Client: The target is GTP cyclohydrolase 1: MNKVDKEKIQHAVREILEAIGEDPDREGLIETPNRVARMYEEIFSGLSEEPRDHLKVLFADEKHEELVLVKDIPFYSCCEHHLVPFFGKAHIAYLPKGGRLTGLSKLARVIDTLAKRPQLQERITKNAADIIMEELQPYGVLVVVEAEHMCMTMRGVKKPGSKTVTSAVRGIFEKDIASRAEAMSLITMK

The starting binder is: NPLTEEERFRLLLQLFIAYVIFGMTPEEIVRRAREAGDPLGNFTPEELLELGRSDPRFARFFRAQ

The two are predicted to dock like this:
């Protein structure tokens, strides 16, 4: 179990504050190591969770052959390069096989668990698609993730409000559609 | 000349992403697809909606108007 060690985080944050030339004992910073430790416990709580567990219990609906869409799943994550936030929405569609369905909240929990880790947008997208294929065994899966990256907003010359779109397709929708979805993302963005 | 079932299905998924997920109008999809050289640009807006409705797996997402 990858439980967060808050005391270790507090010590490290104090060291960072000293290293950047600040006084960690000044009034505005005296509680900062503690606040960061509590925040990291929350935003990295996905490290102690297995995202597949959210999909272990499935529902059967007779012969359901229509595409299922769960749209606008919000998420917040931290880019593993600098631990700077990125956030956005995930969209998941799957084509059920054998009437196997999952609840809408379960797919959102998969995204939440994945996002609450040091991450890459591409990895969230790929891992969500793979997990759904493995656990639901649908005919196919489409995962689309759109996100704004704070490193591009804060550190870049510009591009405030710009979004990066990634997609993953598995099963009968495979590779050609993923390439087209990425090309289509250029068409759909400003 | 005619689209294979595989090609039609790929175009249908692209249309689904643009129209249903991202909320683009059919006119907007055609215009941008033509600018990008995308095969969806070979359709009229009405033909896109007909494509969407032609497959029972997707049809309910294209009946909004």
């Amino acid at each position: 179990m990858n439980k967060v060690d808050k005391e270790k985080i507090q010590h490290a944050v104090r060291e960072i504050l000293e290293a950047i030339g600040e006084d960690p004992d000044r009034e505005g910073l005296i509680e900062t190591p503690n606040r960061v430790a509590r925040m990291y416990e929350e935003i990295f709580s996905g490290l102690s969770e297995e995202p597949r567990d959210h999909l272990k219990v499935l529902f059967a609906d007779e012969k359901h052959e229509e595409l299922v869409l769960v749209k606008d799943i919000p998420f917040y994550s931290c880019c593993e390069h600098h631990l700077v936030p990125f956030f956005g929405k995930a969209h998941i569609a799957y084509l059920p096989k054998g009437g196997r369905l999952t609840g809408l909240s379960k797919l959102a929990r998969v995204i939440d668990t994945l996002a609450k880790r040091p991450q890459l947008q591409e990895r969230i997208t790929k891992n969500a698609a793979d997990i759904i294929m493995e656990e639901l065994q649908p005919y196919g899966v489409l995962v689309v993730v759109e996100a704004e990256h704070m490193c591009m907003t804060m550190r870049g010359v510009k591009k405030p409000g710009s979004k990066t779109v990634t997609s993953a397709v598995r099963g009968i929708f495979e590779k050609d559609i993923a390439s087209r979805a990425e090309a289509m993302s250029l068409i759909t963005m400003k | 000349n005619p689209l294979t079932e595989e090609e039609r299905f790929r175009l249908l998924l692209q249309l689904f992403i643009a129209y249903v997920i991202f909320g683009m109008t059919p006119e907007e999809i055609v215009r941008r697809a033509r600018e990008a050289g995308d095969p969806l640009g070979n359709f009229t807006p009405e033909e896109l909606l007909e494509l969407g409705r032609s497959d029972p797996r997707f049809a309910r997402f294209f009946r909004a108007q």

Consultant: All structures and outcomes here are computed rather than measured, with each edit's effect inferred from the modelled interface.

Client: The first step is L13I with Q14R. On the binder's first helix, L13 rests against target F173 and I177, and Q14 against target R180. How does predicted affinity change?

Consultant: It falls, so the starting design remains the parent, the best so far. I13 keeps the same partners, while R14 lies against target E182 and A183 and forms a salt bridge with E182. These contacts don't explain the decline.

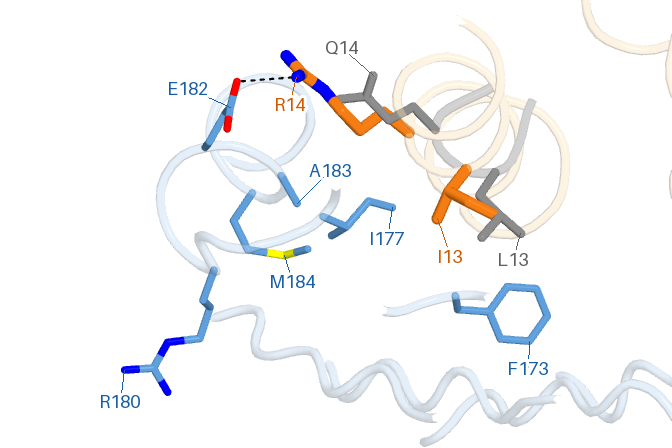
Q14R and L13I near target F173, I177, R180 and E182, with old side chains gray, new ones orange and target residues blue. In every panel, a dashed line is a polar contact in that particular model; the description keeps to bonds found in a majority of the models.

Client: Next come F16L, I21Y, R32N and A36W. F16 touches target L67, L69 and L142; I21 touches target H91 and makes a backbone hydrogen bond to K71. On the second helix, R32 and A36 meet target I187, with R32 hydrogen-bonding to its backbone. Is this variant predicted to bind less well than the parent?

Consultant: Yes, much weaker binding is predicted, and no reliable pose emerges. Shrinking F16 may leave a hydrophobic gap while the larger residues crowd their neighbours, but the effects can't be separated.

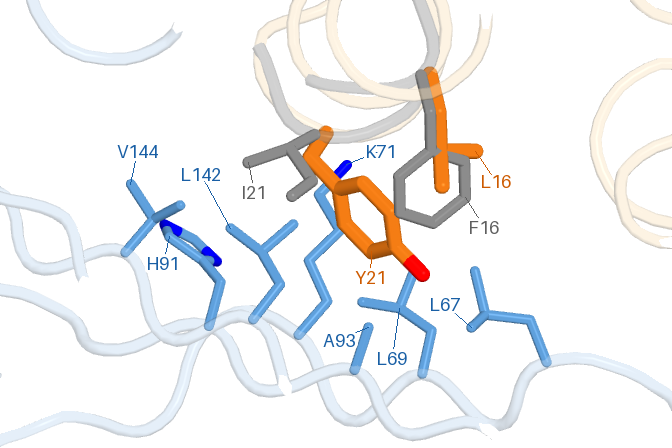
I21Y and F16L overlaid on the parent's pose, near target L67, L69, H91 and L142.

Client: A18 only grazes target M184 and T188, I21 meets K71 and H91, R32 holds I187, and loop residue F58 leans on L67. What would you expect from A18W, I21L, R32L and F58W?

Consultant: A steep predicted decline, with no trustworthy placement. The tryptophans may be too bulky, and leucine lacks the side-chain donor for R32's hydrogen bond.

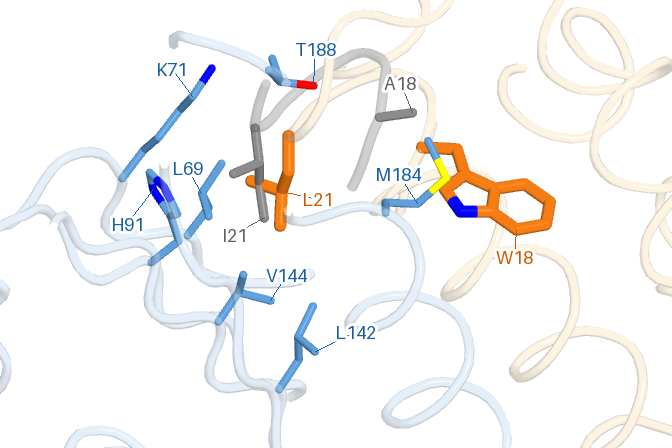
I21L and A18W near target K71, H91, M184 and T188.

Client: L13 covers target F173 and I177, and F16 covers L67, L69 and L142. What do L13N and F16R do to predicted binding?

Consultant: They are predicted to weaken it greatly, leaving the pose uncertain. Burying an amide and a charge against hydrophobic side chains probably costs hydration with little in return.

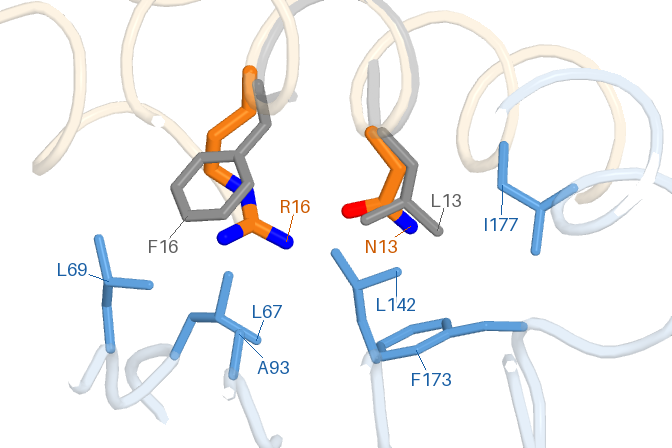
F16R and L13N overlaid on the parent's pose, near target L67, L69, L142 and F173.

Client: A36 touches target I187, and loop residue F61 lies on L67 and L69. After A36V and F61H, how well is the binder expected to bind?

Consultant: Probably about as well as the parent, by prediction, so neither edit is kept. V36 just brushes target L186, and H61 hydrogen-bonds to the backbone of target L67, perhaps offsetting the lost packing.

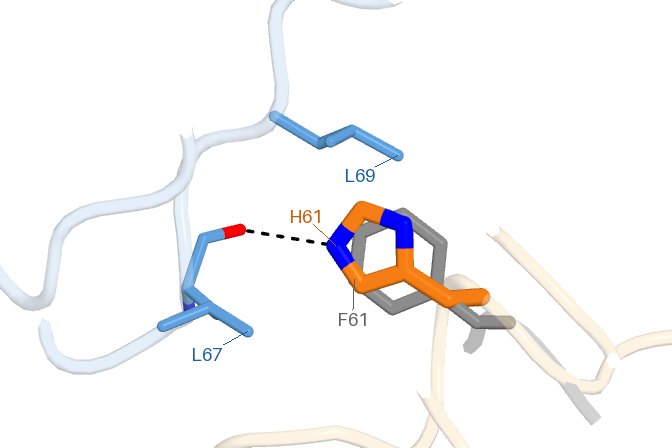
F61H beside target L67 and L69.

Client: F22 ends the first helix against target V144, E146, V165 and T188, and R32 bonds to the I187 backbone. Is the effect of F22Y with R32H positive, negative or null?

Consultant: Strongly negative in the prediction, with no dependable pose. Tyrosine's hydroxyl may fit poorly in this partly hydrophobic spot, or histidine may lack arginine's reach.

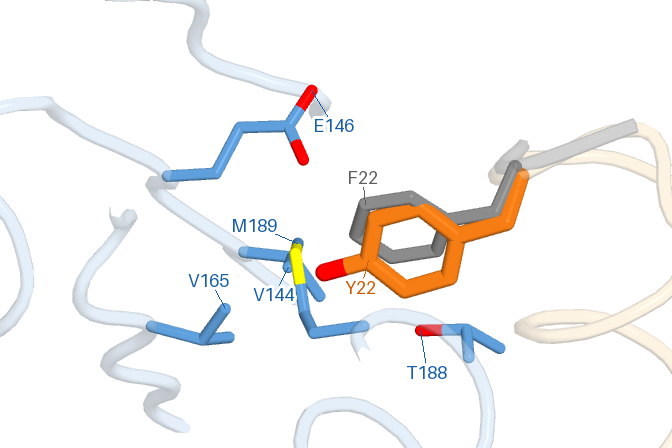
F22Y near target V144, E146, V165 and T188.

Client: I29, in the second helix, has no consistent target contact. Loop residue R60 forms a salt bridge with target E66 and a hydrogen bond to the L67 backbone. Describe the change in predicted affinity from I29R and R60M.

Consultant: It drops sharply, and the pose is unresolved. Methionine can't replace R60's polar interactions, and a charge at 29 might disturb the binder's own fold.

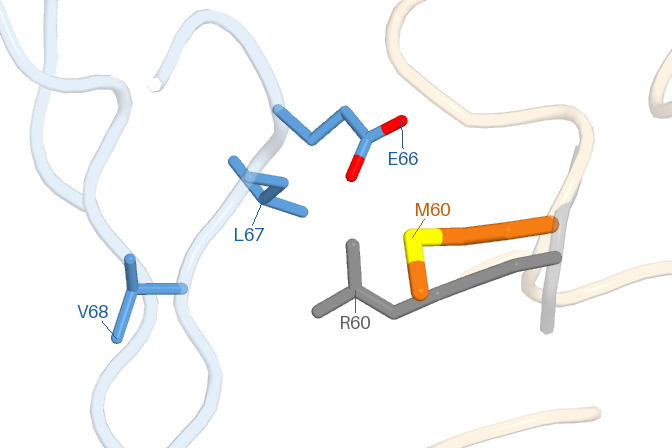
R60M near target E66, L67 and V68.

Client: I29 makes no lasting contact, R32 and A36 meet target I187, and F58 meets L67. Would you expect the variant with I29R, R32L, A36V and F58I to bind less well than the parent?

Consultant: Yes, far less well, with no convincing modelled pose. A36V was tolerated alongside F61H, so suspicion falls more on the other edits.

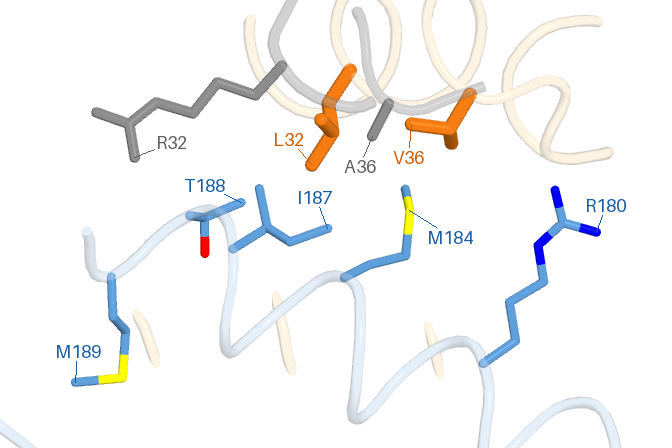
R32L and A36V near target M184, I187 and T188.

Client: In the first helix, R10 forms a salt bridge with target D176, L13 touches F173 and I177, and I17 touches L142; R60 pairs with target E66. If you tried R10P, L13M, I17L and R60F, what would you anticipate?

Consultant: A large predicted decline. M13 meets target L142 and F173, and L17 meets L142 and M184, but P10 merely rests on D176 and R180, and F60 has no steady partner. The lost salt bridges and a helix-straining proline are plausible causes.

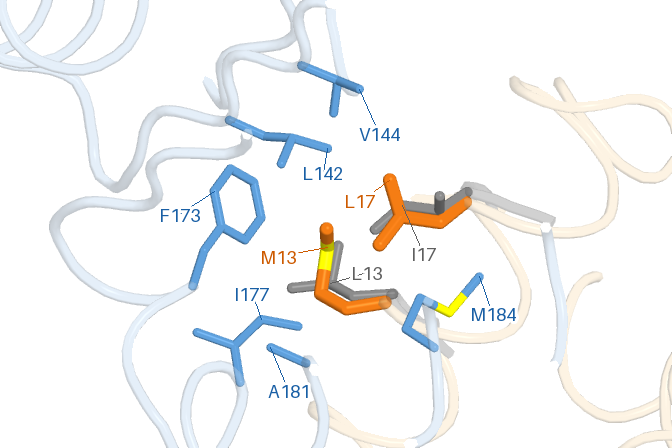
I17L and L13M near target L142, F173, I177 and M184.

Client: A36 touches target I187, loop residue L40 touches M184, R60 pairs with E66, and F61 covers L67 and L69. What do A36G, L40F, R60S and F61I do?

Consultant: They weaken predicted binding. G36 loses contact, F40 only skims target L186, S60 makes a hydrogen bond to E66 in place of the salt bridge, and I61 retains just L67. Thinner packing and the lost charge pair may both contribute.

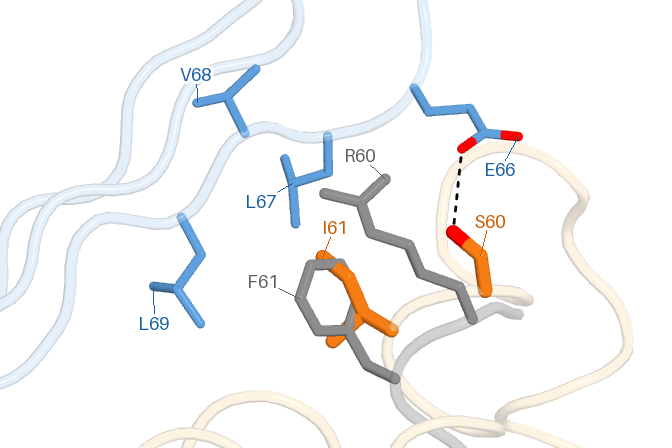
F61I and R60S near target E66, L67 and L69.

Client: F9 lies on target F173 and Q14 on R180; in the loops, D38 touches target I187 and P56 grazes E66. After F9N, Q14R, D38S and P56K, how well is the design expected to bind?

Consultant: Better, according to the prediction, and this becomes the parent. R14 forms a salt bridge with target E182, and S38 hydrogen-bonds to the same glutamate, while N9 and K56 make only glancing contact. Binder L13 gains target L142, and F58 gains F173. Q14R with L13I fared worse, so the salt bridge alone is no explanation; removing D38's negative charge may make E182 a better partner.

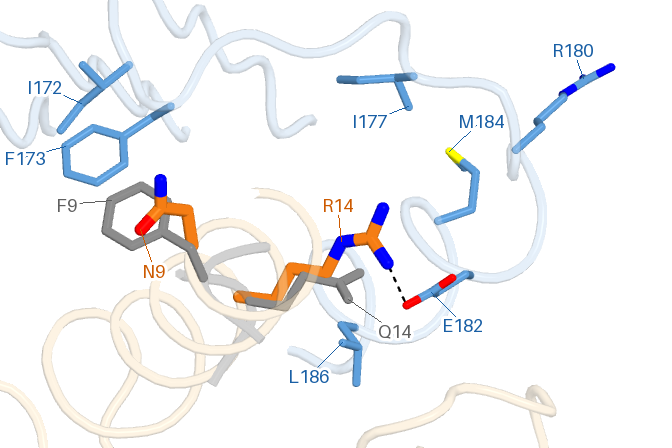
Q14R and F9N near target I172, F173, R180 and E182.

Client: In this parent, neither A18 nor A36 touches the target consistently. Is the effect of A18L with A36V positive, negative or null?

Consultant: Essentially null in the prediction, so the parent stays. L18 reaches target L186 and I187, and binder V36 and E35 reach M189. Added contact evidently needn't bring a predicted gain.

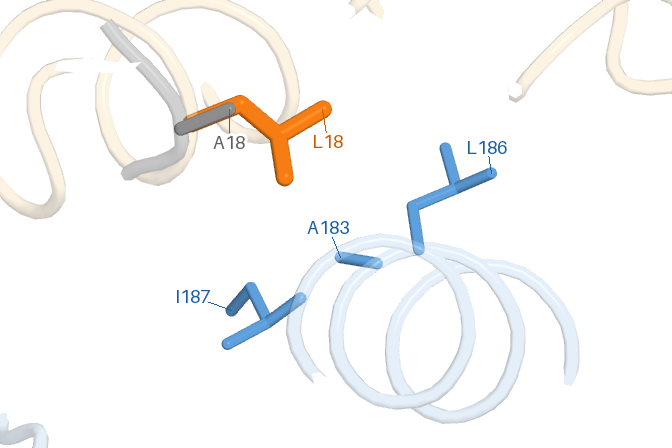
A18L near target A183, L186 and I187.

Client: L13 now touches target L142, V169 and F173, while I17 touches only L142. How does predicted affinity respond to L13I and I17M?

Consultant: It rises, and both edits are carried forward. I13 keeps target L142 and F173, and M17 spans L142, V144, A183 and I187, although binder V20 and I21 lose their backbone hydrogen bonds to K71. Methionine's long, flexible chain probably fills the space between the target's strands and helix, though its effect isn't isolated.

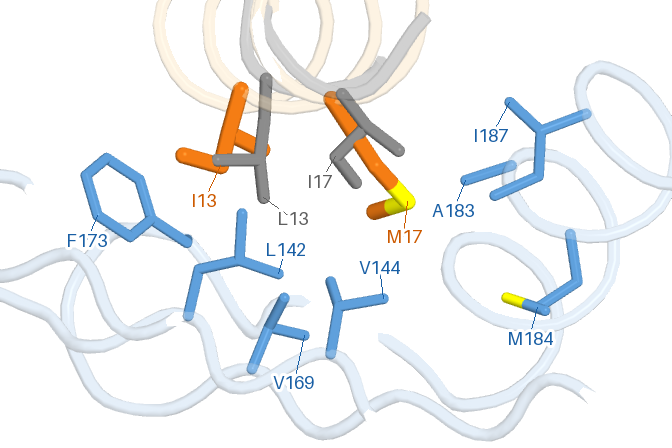
I17M and L13I near target L142, V144, F173, A183 and I187.

Client: A18 now brushes target I187, and F22 sits against V144 and I187. With A18L and F22M, is the design predicted to bind less well than the parent?

Consultant: No, better binding is predicted, making this the parent. L18 packs against target L186 and I187, M22 keeps I187, and binder I21 takes over V144. Binder R32 adds a hydrogen bond to the L186 backbone and contact with M189. A18L brought no gain alongside A36V, so it may need M22 or the remodelled surroundings.

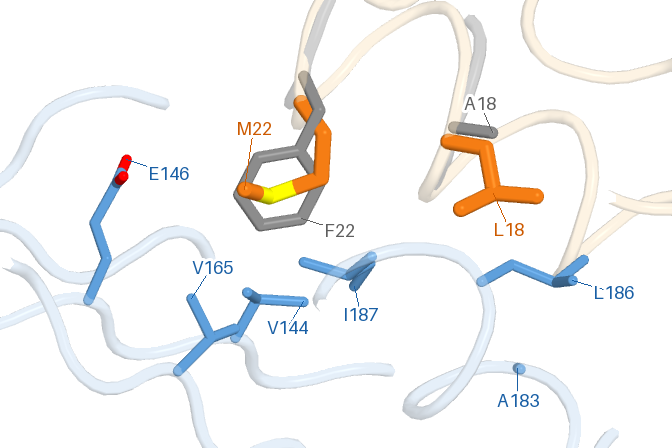
F22M and A18L near target V144, L186 and I187.

Client: R14 pairs with target E182 and hydrogen-bonds to S179, R32 bonds to the L186 and I187 backbone, L40 grazes L186, and F58 touches L67 and F173. What would you expect from R14E, R32S, L40F and F58V?

Consultant: A large predicted decline. E14 switches to a salt bridge with target K175, S32 loses the hydrogen bonds, F40 still only grazes L186, and V58 loses F173. Binder F16 also loses target A93 and L142, and M17 loses A183, suggesting that the central packing loosens.

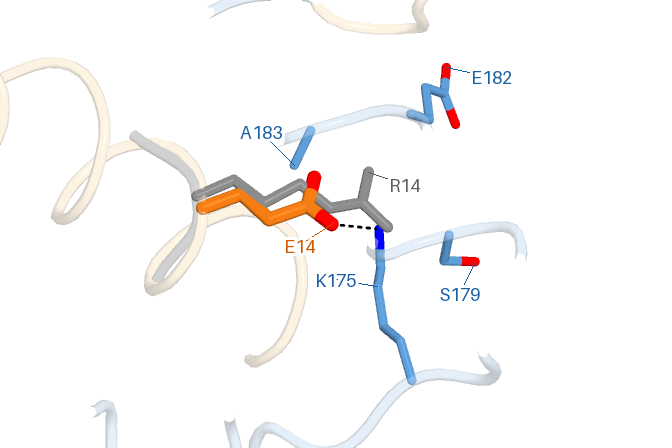
R14E near target K175, S179, E182 and A183.

Client: F16 contacts target L67, L69, A93 and L142, and M17 spans L142, V144, A183 and I187. In the second helix, R31 skims target K190 and E35 rests on M189. What do F16I, M17L, R31Q and E35I do?

Consultant: They greatly weaken predicted binding, and no credible pose remains. The shorter, branched side chains at 16 and 17 probably fill the centre less well, though the other edits may contribute.

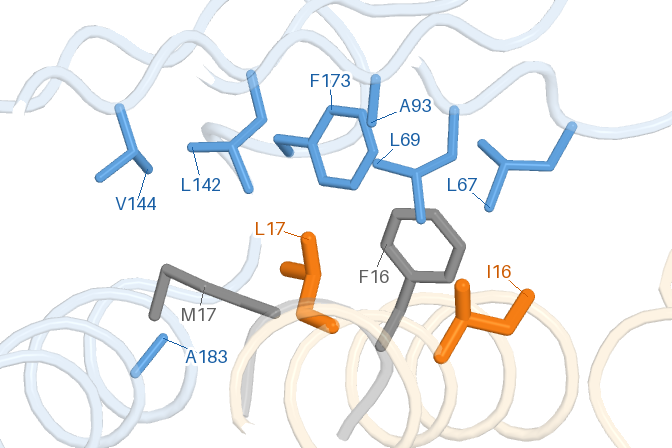
M17L and F16I near target L67, L69, L142, V144 and A183.

Client: Which design is best overall?

Consultant: The one carrying F9N, L13I, Q14R, I17M, A18L, F22M, D38S and P56K. It has a confidently modelled interface and is predicted to bind far better than the start. Its sequence is: NPLTEEERNRLLIRLFMLYVIMGMTPEEIVRRAREAGSPLGNFTPEELLELGRSDKRFARFFRAQ

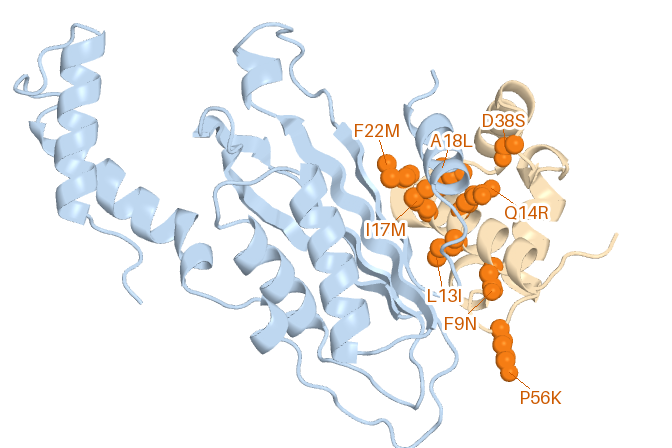
The final complex, with the target pale blue, the binder pale orange and side chains that differ from the start as orange spheres.

Client: What does this target want from a binder?

Consultant: The predictions favor a hydrophobic first-helix face: binder I13 against target L142 and F173, an aromatic F16 over L67, L69, A93 and L142, a flexible M17 reaching V144 and A183, I21 by H91, and L18 and M22 against I187. Binder F58 and F61 cover target L67, although histidine appears tolerable at 61.

Around that face, they favor long, positive side chains: binder R14 for target E182, supported by a small, neutral S38; R32 for the backbone of L186 and I187; and R60 for E66.

They argue against polar residues at 13 and 16, proline within the first helix, and a charge at 29. Every variant replacing F16, I21, R32, F58 or R60 is predicted to bind less well, but edits always came in groups, so each position's importance remains an inference.